# Seating a Helical Minibinder on GreA

How does a small helical protein hold a surface that is greasy in one place and charged in the next? That was the problem posed by transcription elongation factor GreA from Mollicutes, a protein that helps stalled RNA polymerase resume its work. The binder was a minibinder of 63 residues.

Target sequence, possibly a single domain of GreA: MAKEIILTQEGIEELKHELKHLLEVVRPQVIEELVEARNQGDLSENADYDAARNRQAEVEARIKELETMISKAKLIEDSSTTDGAIKIGSKVKFIMLNTKQTREVKIVGAVEADPFKGLISNESPIAKAILGKKVGESVEVKDINAPYSIEIKEVN

Starting binder sequence: SDEDRRLLARLMKEYGLAGDSVDAMMEEFEVYLGLIPVQPKTPADMEAAMREFLRRMKELRAQ

Folding the sequences together gives this model.
Amino acid sequence: MAKEIILTQEGIEELKHELKHLLEVVRPQVIEELVEARNQGDLSENADYDAARNRQAEVEARIKELETMISKAKLIEDSSTTDGAIKIGSKVKFIMLNTKQTREVKIVGAVEADPFKGLISNESPIAKAILGKKVGESVEVKDINAPYSIEIKEVN
Amino acid sequence: SDEDRRLLARLMKEYGLAGDSVDAMMEEFEVYLGLIPVQPKTPADMEAAMREFLRRMKELRAQ
């Protein structure tokens, strides 16, 4: 069940931006196209009318989808920080102190998480170790089979 | 541990990855464990985690 949608603050803002664009730009354009196609008088054979109707359906469906996702995700929108500390939604570049390999992750909710895409849950051991930390800090990633240490190089 | 390393080596053979360095794959697996929210607690959990890791590694190489 997808009753709860956990999104980053940036993700919610991107959805709101897309919704605004659809409402203010795309939907009015498609409505104008549909009205002009209707004025041609023969709708059964009018490819422009069929195309405009299909675009209208796609736009209206996307608008409904975005409204639903934003409504279900509003709970986390007010969570913010300005002090440079790592939070949910942060992109973090760090170096493995034992191998000197650099890795980059983004902390997301469980629904978006995919460790092979660099998207990690806030409950993962690496996320637990770095949440609340800042650039330049070294931390040990604990509660795993073989603990290791990392140094935070960038937070975006 | 030596037991985990031996298990990974056996599973690497099962997934057709026997030509890879076991030590290098073990390093990648330990990073992977830090990236997932649920940690293996039993030997059966550890094997399941290694199988999922190797399955995803094989899928990525097929792309």

The target's site offered Pro115, Phe116, Pro125 and Ile126 as hydrophobic ground. Close by sat charged residues, Arg103 on a strand and Asp114 and Glu123 in loops, along with polar Asn145 and the strand residue Tyr148. The starting binder covered this mixture with its second and third helices and the loop between them, while its first helix contributed a single hydrogen bond, from Asp4 to the target's Asn145.

Everything said here about structure and binding was computed, and none of it was measured in a laboratory. Each trial was compared with the best design so far, called the reference.

## Helix 2 over the strands

The first trial carried one mutation, Glu28Ile, in the binder's helix 2. Glu28 formed a salt bridge with the target's Arg103. With Glu28Ile made, binding to the target was predicted to be much poorer, and the starting design remained the reference. The model did not settle on a placement reliable enough for the contacts of Ile28 to be read. A likely reason is charge: isoleucine is neutral and cannot pair with a positive arginine.

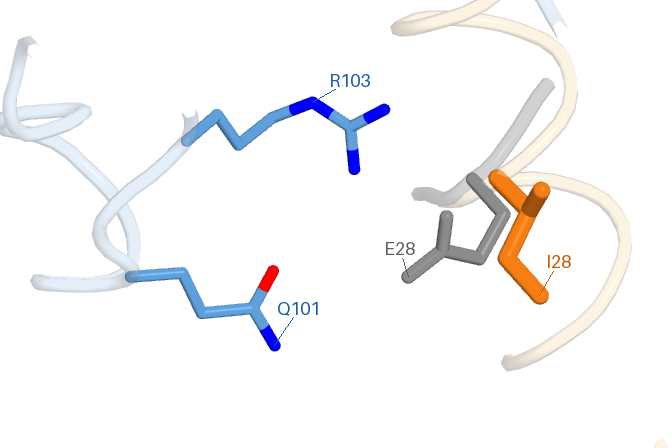
Close-up of Glu28Ile, with the old side chain in gray, the new one in orange, and the target's Gln101 and Arg103 in blue. The close-ups each come from a single predicted structure, whose polar contacts are dashed; the description keeps to bonds found in a majority of the models.

The second trial moved about two helical turns along, to Leu35Met. Leu35 lay against the target's Pro115, Ile120 and Ile126. Carrying Leu35Met, the modelled complex appeared more stable than the reference, so Met35 was carried forward. Met35 kept Pro115 and Ile120 but no longer rested on Ile126, and the backbone hydrogen bond to the target's Tyr148 passed from Val31 to Glu30. Those contacts do not explain the gain by themselves. Perhaps the longer, more flexible methionine simply suited this hydrophobic patch.

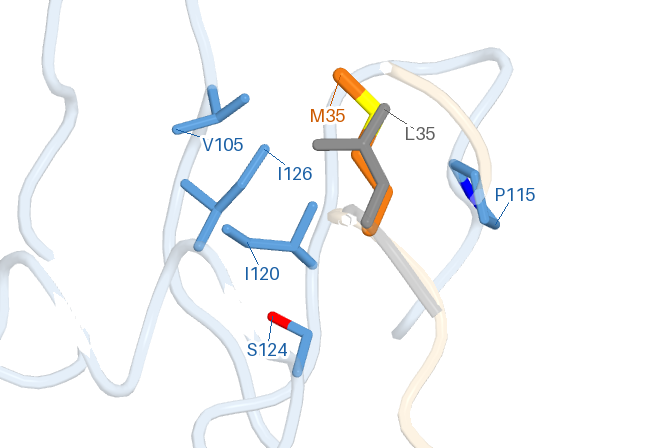
Close-up of Leu35Met with the target's Val105, Pro115, Ile120, Ser124 and Ile126.

The third trial paired Leu17Phe, in a loop of the binder, with Glu30Asn in helix 2. Leu17 had no steady contact with the target. Glu30 rested on the target's Ala146, and its backbone hydrogen-bonded to Tyr148. The entry for the pair listed its predicted effect on binding as favorable, and both mutations joined the reference. Phe17 still made no steady contact. Asn30 kept the backbone bond but gave up Ala146, while Val31 regained its own backbone bond to Tyr148 and the binder's Glu27 gained a hydrogen bond to the target's Asn98. Asparagine may have helped by removing a charge that had no partner here, but the trial could not separate the two mutations.

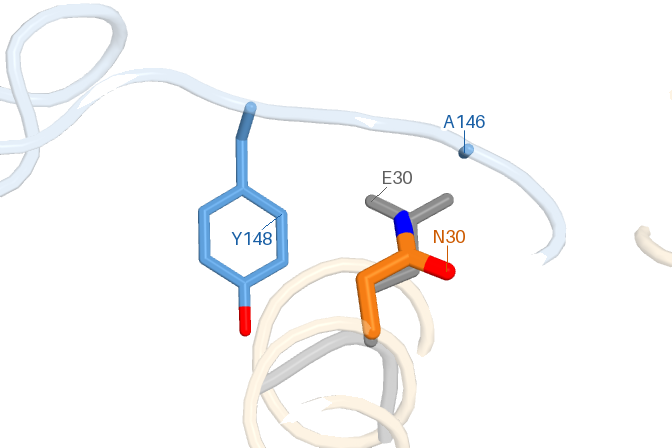
Close-up of Glu30Asn with the target's Ala146 and Tyr148.

## Helix 1 and the start of the chain

The fourth trial was Arg5Lys, in helix 1, at a residue with no steady contact with the target. The Arg5Lys variant was predicted to show binding on par with the reference, which stayed unchanged. Lys5 made no steady contact either. The swap kept the positive charge and took place away from the interface, which fits the flat result.

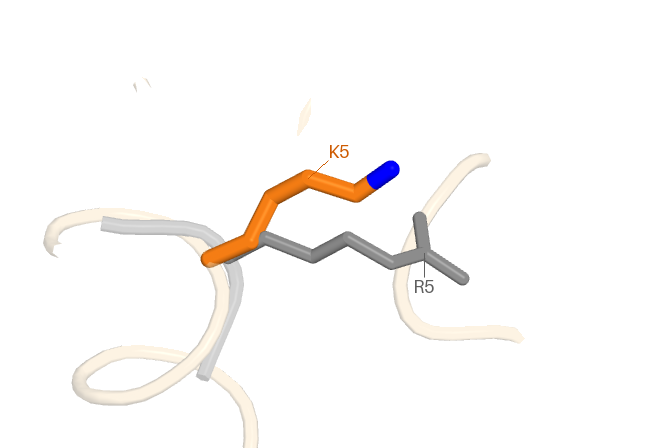
Close-up of Arg5Lys, with no target residue close enough to be drawn.

The fifth trial was Ser1Gly, at the very first residue of the binder, which also lacked a steady contact. Honestly, the Ser1Gly mutant looked like an improvement in the predictions, and Gly1 was carried forward. Yet Gly1 touched nothing steadily, and no other contact was seen to change. The contacts offer no explanation, so this gain is best held loosely.

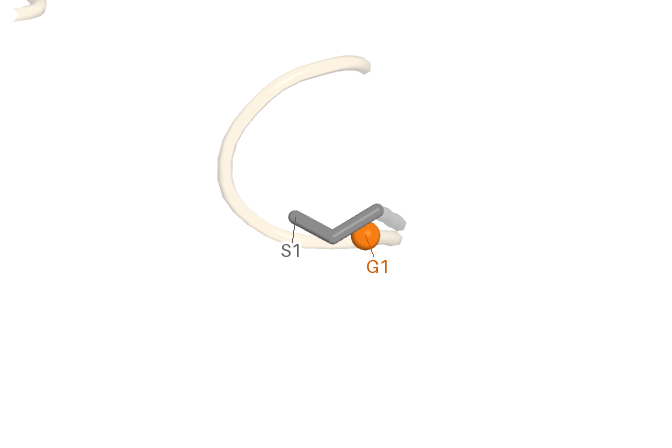
Close-up of Ser1Gly, with no target residue close enough to be drawn.

## The loop, the hydrophobic patch and helix 3

The sixth trial joined Leu33Phe, in helix 2, to Pro37Lys, in the loop that follows. Leu33 made only slight contact with the target's Pro125, Ile144 and Asn145, and Pro37 sat against Glu123. With both mutations made, binding was predicted to be poorer, and the reference stood. This happened even though Lys37 formed the salt bridge with Glu123 that its charge would suggest. Phe33 now pressed on Asn145, Gly34 gained a backbone hydrogen bond to Tyr148, and the binder's Gln39 lost its contact with Pro125. The bulk of Phe33 may have disturbed the neighboring loop, though the pair leaves the blame undivided.

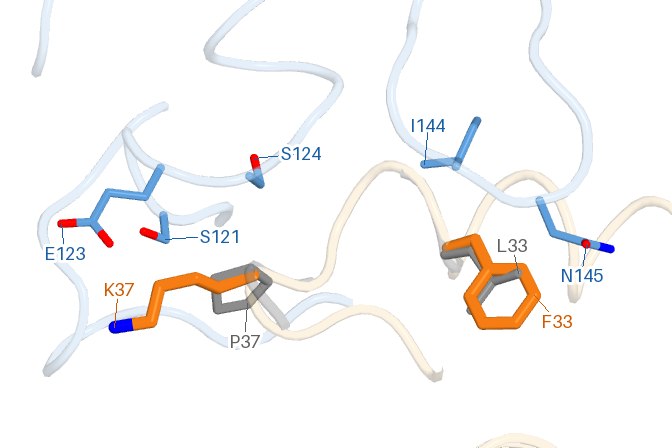
Close-up of Pro37Lys and Leu33Phe with the target's Ser121, Glu123, Ser124, Ile144 and Asn145.

The seventh trial returned to position 35 with Met35Val and added Phe53Met in helix 3. Met35 lay on the target's Pro115 and Ile120, and Phe53 on Phe116. Carrying both, the modelled complex appeared far less stable than the reference, which was kept. Val35 held the same two residues, but Met53 made only glancing contact with Phe116. Three other contacts disappeared: Asp4 with Asn145, Tyr32 with Pro115, and Met57 with Phe116. One reading is that both new side chains filled their places less well, valine being shorter than methionine and methionine lacking the aromatic ring of phenylalanine. Which mattered more is unknown.

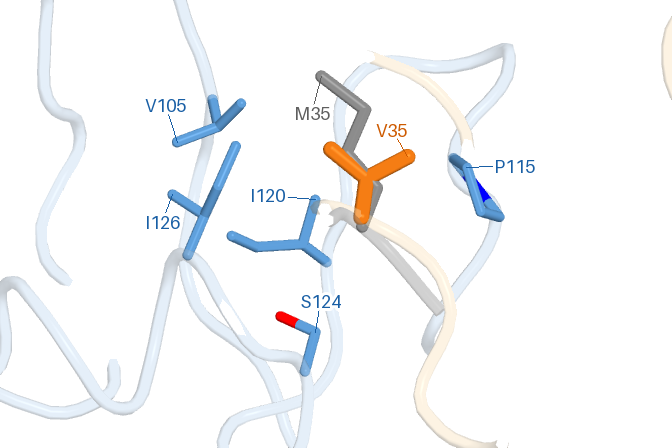
Close-up of Met35Val with the target's Val105, Pro115, Ile120, Ser124 and Ile126.

## Helix 1 and the middle of helix 2

The eighth trial was Leu8Ile, in helix 1, where Leu8 had no steady contact with the target. The entry for Leu8Ile listed its predicted effect on binding as null, and the reference did not change. Ile8 also made no steady contact. Two hydrophobic side chains of equal size were exchanged away from the interface, so little change is unsurprising.

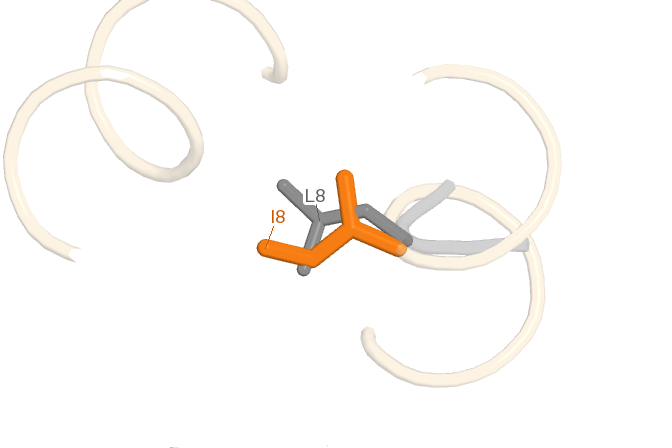
Close-up of Leu8Ile, with no target residue close enough to be drawn.

The ninth trial combined Asn30Glu, which restored the starting residue at that position, with Gly34Ala. Asn30 held Tyr148 through its backbone, and Gly34 shared a backbone-to-backbone hydrogen bond with the target's Ile126. The double mutant was predicted to bind much more weakly than the reference, so neither mutation was kept. Glu30 had no steady contact left. Ala34 kept its backbone bond and also touched Ile126, as did Met35, but Met46 in helix 3 lost Asn145. Even a methyl group may be too large where glycine sat so close to the target, although the return of Glu30 could equally have contributed.

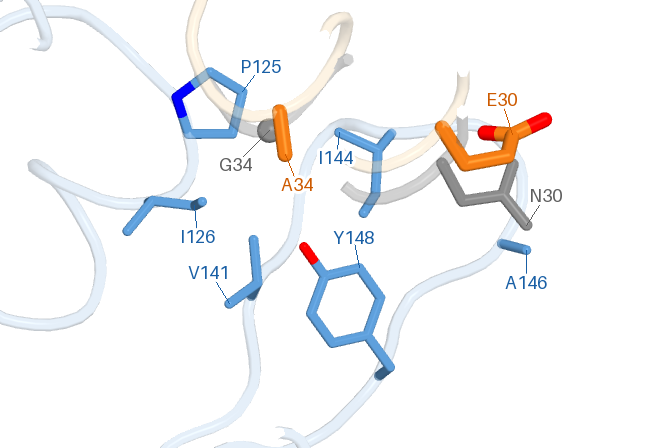
Close-up of Gly34Ala and Asn30Glu with the target's Pro125, Ile126, Val141, Ile144, Ala146 and Tyr148.

The tenth trial repeated Arg5Lys, this time on a reference that carried Gly1. Arg5 still had no steady contact. Honestly, the Arg5Lys mutant looked like a wash in the predictions once more, and the reference stayed put. Lys5 reached nothing on the target, in keeping with a like-for-like charge outside the interface.

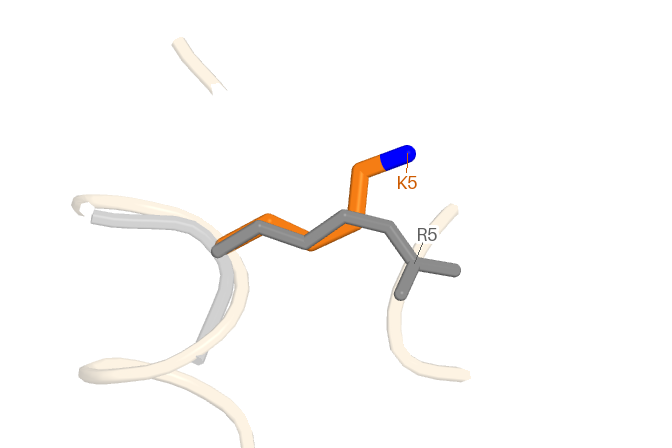
Close-up of Arg5Lys in the later reference, with no target residue close enough to be drawn.

## The loop and helix 3

The eleventh trial paired Gln39Leu, in the loop, with Met46Ala, in helix 3. Gln39 lay against the target's Pro125 and Ile144, and Met46 against Asn145. With the two made together, binding was predicted to be poorer, and the reference remained. Leu39 kept both contacts and added Asp143, while Ala46 touched nothing steadily. Elsewhere, the side chain of Asn30 hydrogen-bonded to the backbone of Ala146 and pressed on Tyr148, and Met35 reached Ile126, but Pro37 lost Glu123. Alanine was probably too short to replace methionine's reach, though the share owed to Leu39 is unresolved.

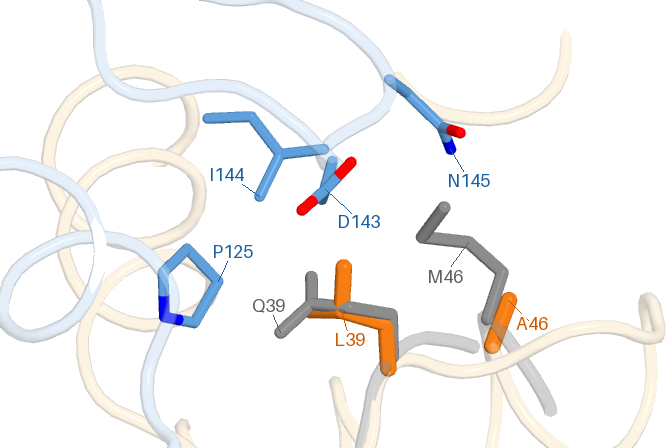
Close-up of Gln39Leu and Met46Ala with the target's Pro125, Asp143, Ile144 and Asn145.

The twelfth trial joined Tyr32Phe, in helix 2, to Ile36Leu, at the start of the loop. Tyr32 lay on the target's Pro115 and Phe116, and Ile36 only grazed Pro115, Ser124 and Pro125. Carrying both, the modelled complex appeared far less stable than the reference, which was retained. The new side chains nonetheless kept the same contacts as the old, and the one loss was Val31's contact with Arg103. The contacts hardly account for so large a drop. Tyrosine's hydroxyl may matter, but no hydrogen bond from it was seen.

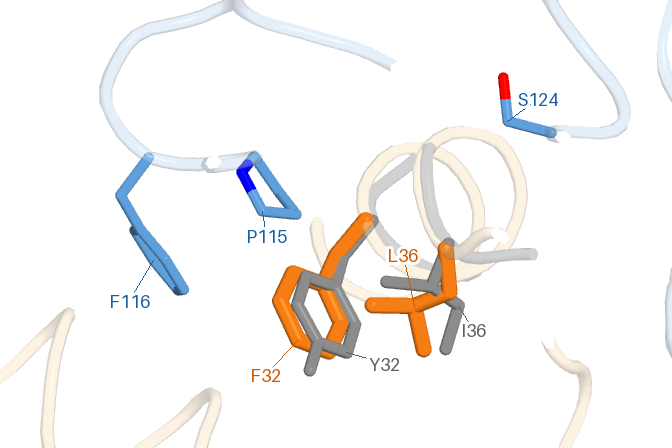
Close-up of Tyr32Phe and Ile36Leu with the target's Pro115, Phe116 and Ser124.

The thirteenth trial was Asp45Glu, in helix 3, at a residue with no steady contact. The entry for Asp45Glu listed its predicted effect as null, and the reference was unchanged. Glu45 found no partner either. The charge was preserved, and the extra length brought no steady contact.

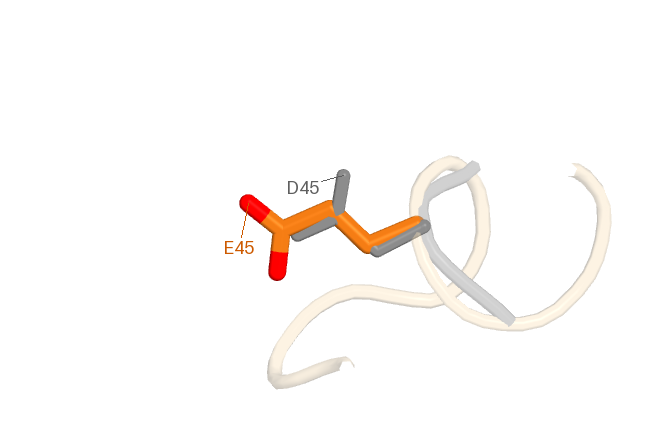
Close-up of Asp45Glu, with no target residue close enough to be drawn.

## Helix 2 where it meets the loop

The fourteenth trial combined Tyr32Gln with Gln39Glu. Tyr32 again covered Pro115 and Phe116, and Gln39 covered Pro125 and Ile144. The predictions gave the double mutant much poorer binding than the reference, and it was set aside. Gln32 still touched both of its residues. Glu39 kept Ile144, lost Pro125, and formed a side-chain hydrogen bond to the backbone of Asn145. Met35 gained Ile126, while Asn30 lost its backbone bond to Tyr148. A polar glutamine probably suits this hydrophobic ground less well than tyrosine, but the two mutations cannot be told apart.

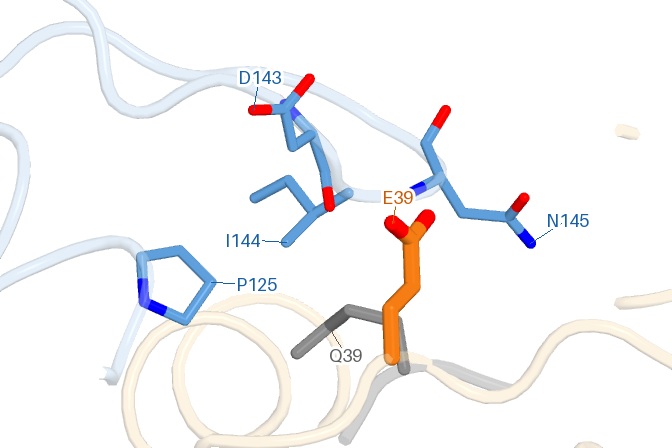
Close-up of Gln39Glu with the target's Pro125, Asp143, Ile144 and Asn145.

The fifteenth trial was Val31Trp. Val31 rested on the target's Met96 and Arg103, and its backbone hydrogen-bonded to Tyr148. Honestly, the Val31Trp mutant looked like a step backward in the predictions, and Val31 was kept. Trp31 touched more of the target, adding Phe94, Val105, Ile126 and Tyr148 to the original pair. However, the backbone bonds from positions 30 and 31 to Tyr148 were both gone. The large side chain may have gained surface at the cost of the helix's seat.

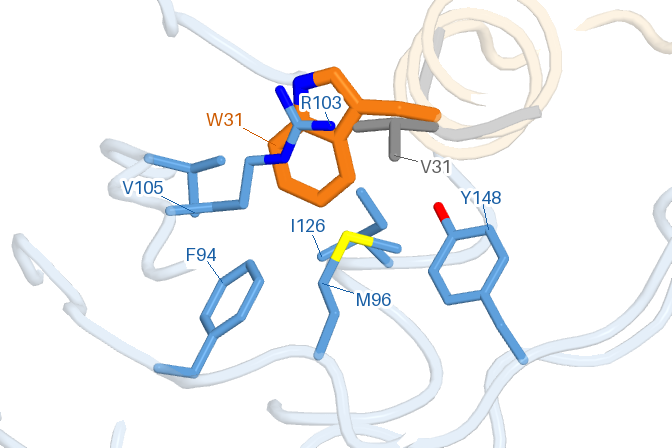
Close-up of Val31Trp with the target's Phe94, Met96, Arg103, Val105, Ile126 and Tyr148.

The sixteenth trial was Ile36Phe, where Ile36 only grazed Pro115, Ser124 and Pro125. With Ile36Phe made, binding was predicted to be much poorer, and the reference held. Phe36 now lay firmly on Pro115, but Tyr32 lost that same residue. Asn30 pressed on Tyr148 yet lost its backbone bond to it. The bulkier ring perhaps crowded Tyr32 away from Pro115.

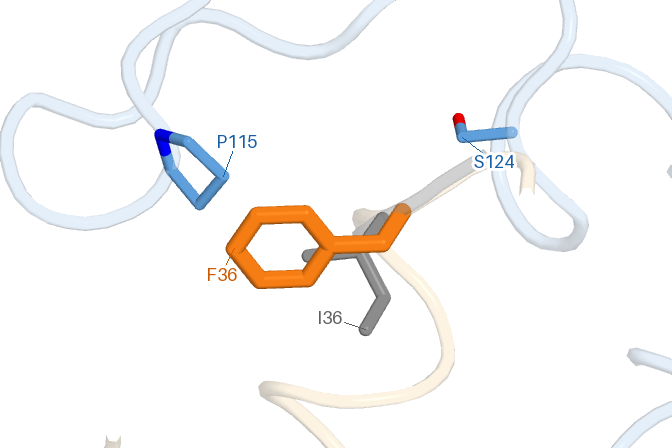
Close-up of Ile36Phe with the target's Pro115 and Ser124.

That was the last trial. The best design overall was the reference set in the fifth trial, carrying Ser1Gly, Leu17Phe, Glu30Asn and Leu35Met, and it was predicted to bind far better than the starting design.

Final binder sequence: GDEDRRLLARLMKEYGFAGDSVDAMMEEFNVYLGMIPVQPKTPADMEAAMREFLRRMKELRAQ

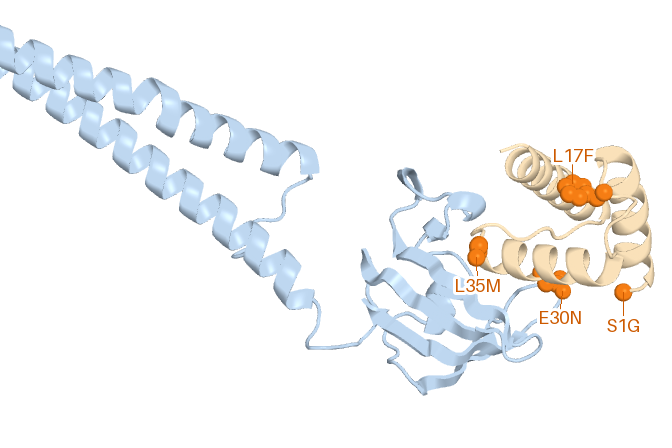
The whole final complex, with the target in pale blue, the binder in pale orange, and the side chains that differ from the start shown as orange spheres.

## What this target wants from a binder

The predictions favor a binder whose helix 2 carries most of the interface. At position 28 they favor an acid facing the target's Arg103, since neutral isoleucine was much worse on its own. At 31 they favor a compact valine, which seems to leave room for backbone bonds to Tyr148. At 35 they favor methionine over leucine; valine also fared badly, but only alongside another mutation.

Position 32 appears to want tyrosine over Pro115 and Phe116. Both replacements came in poor pairs, so that advice is tentative. Asparagine at 30 and glycine at 34 are likewise supported only by paired mutations. At 36, isoleucine is favored over phenylalanine, while leucine was tested only in company.

Around this core, Phe53 and Met46 supply hydrophobic reach to Phe116 and Asn145, and Gln39 lies across Pro125 and Ile144. Their replacements did poorly, but never alone. Arg56, paired with Asp114, was not tested, nor were Met57 and Leu60 beside Phe116.

What the predictions advise against is losing the charge at 28 or forcing large aromatic rings into 31 and 36. More contact was not always better: Trp31 touched more residues and still ranked lower, and a new salt bridge at 37 did not rescue its pair. Away from the interface, conservative swaps at 5, 8 and 45 changed little, whereas Ser1Gly helped for reasons the contacts do not reveal.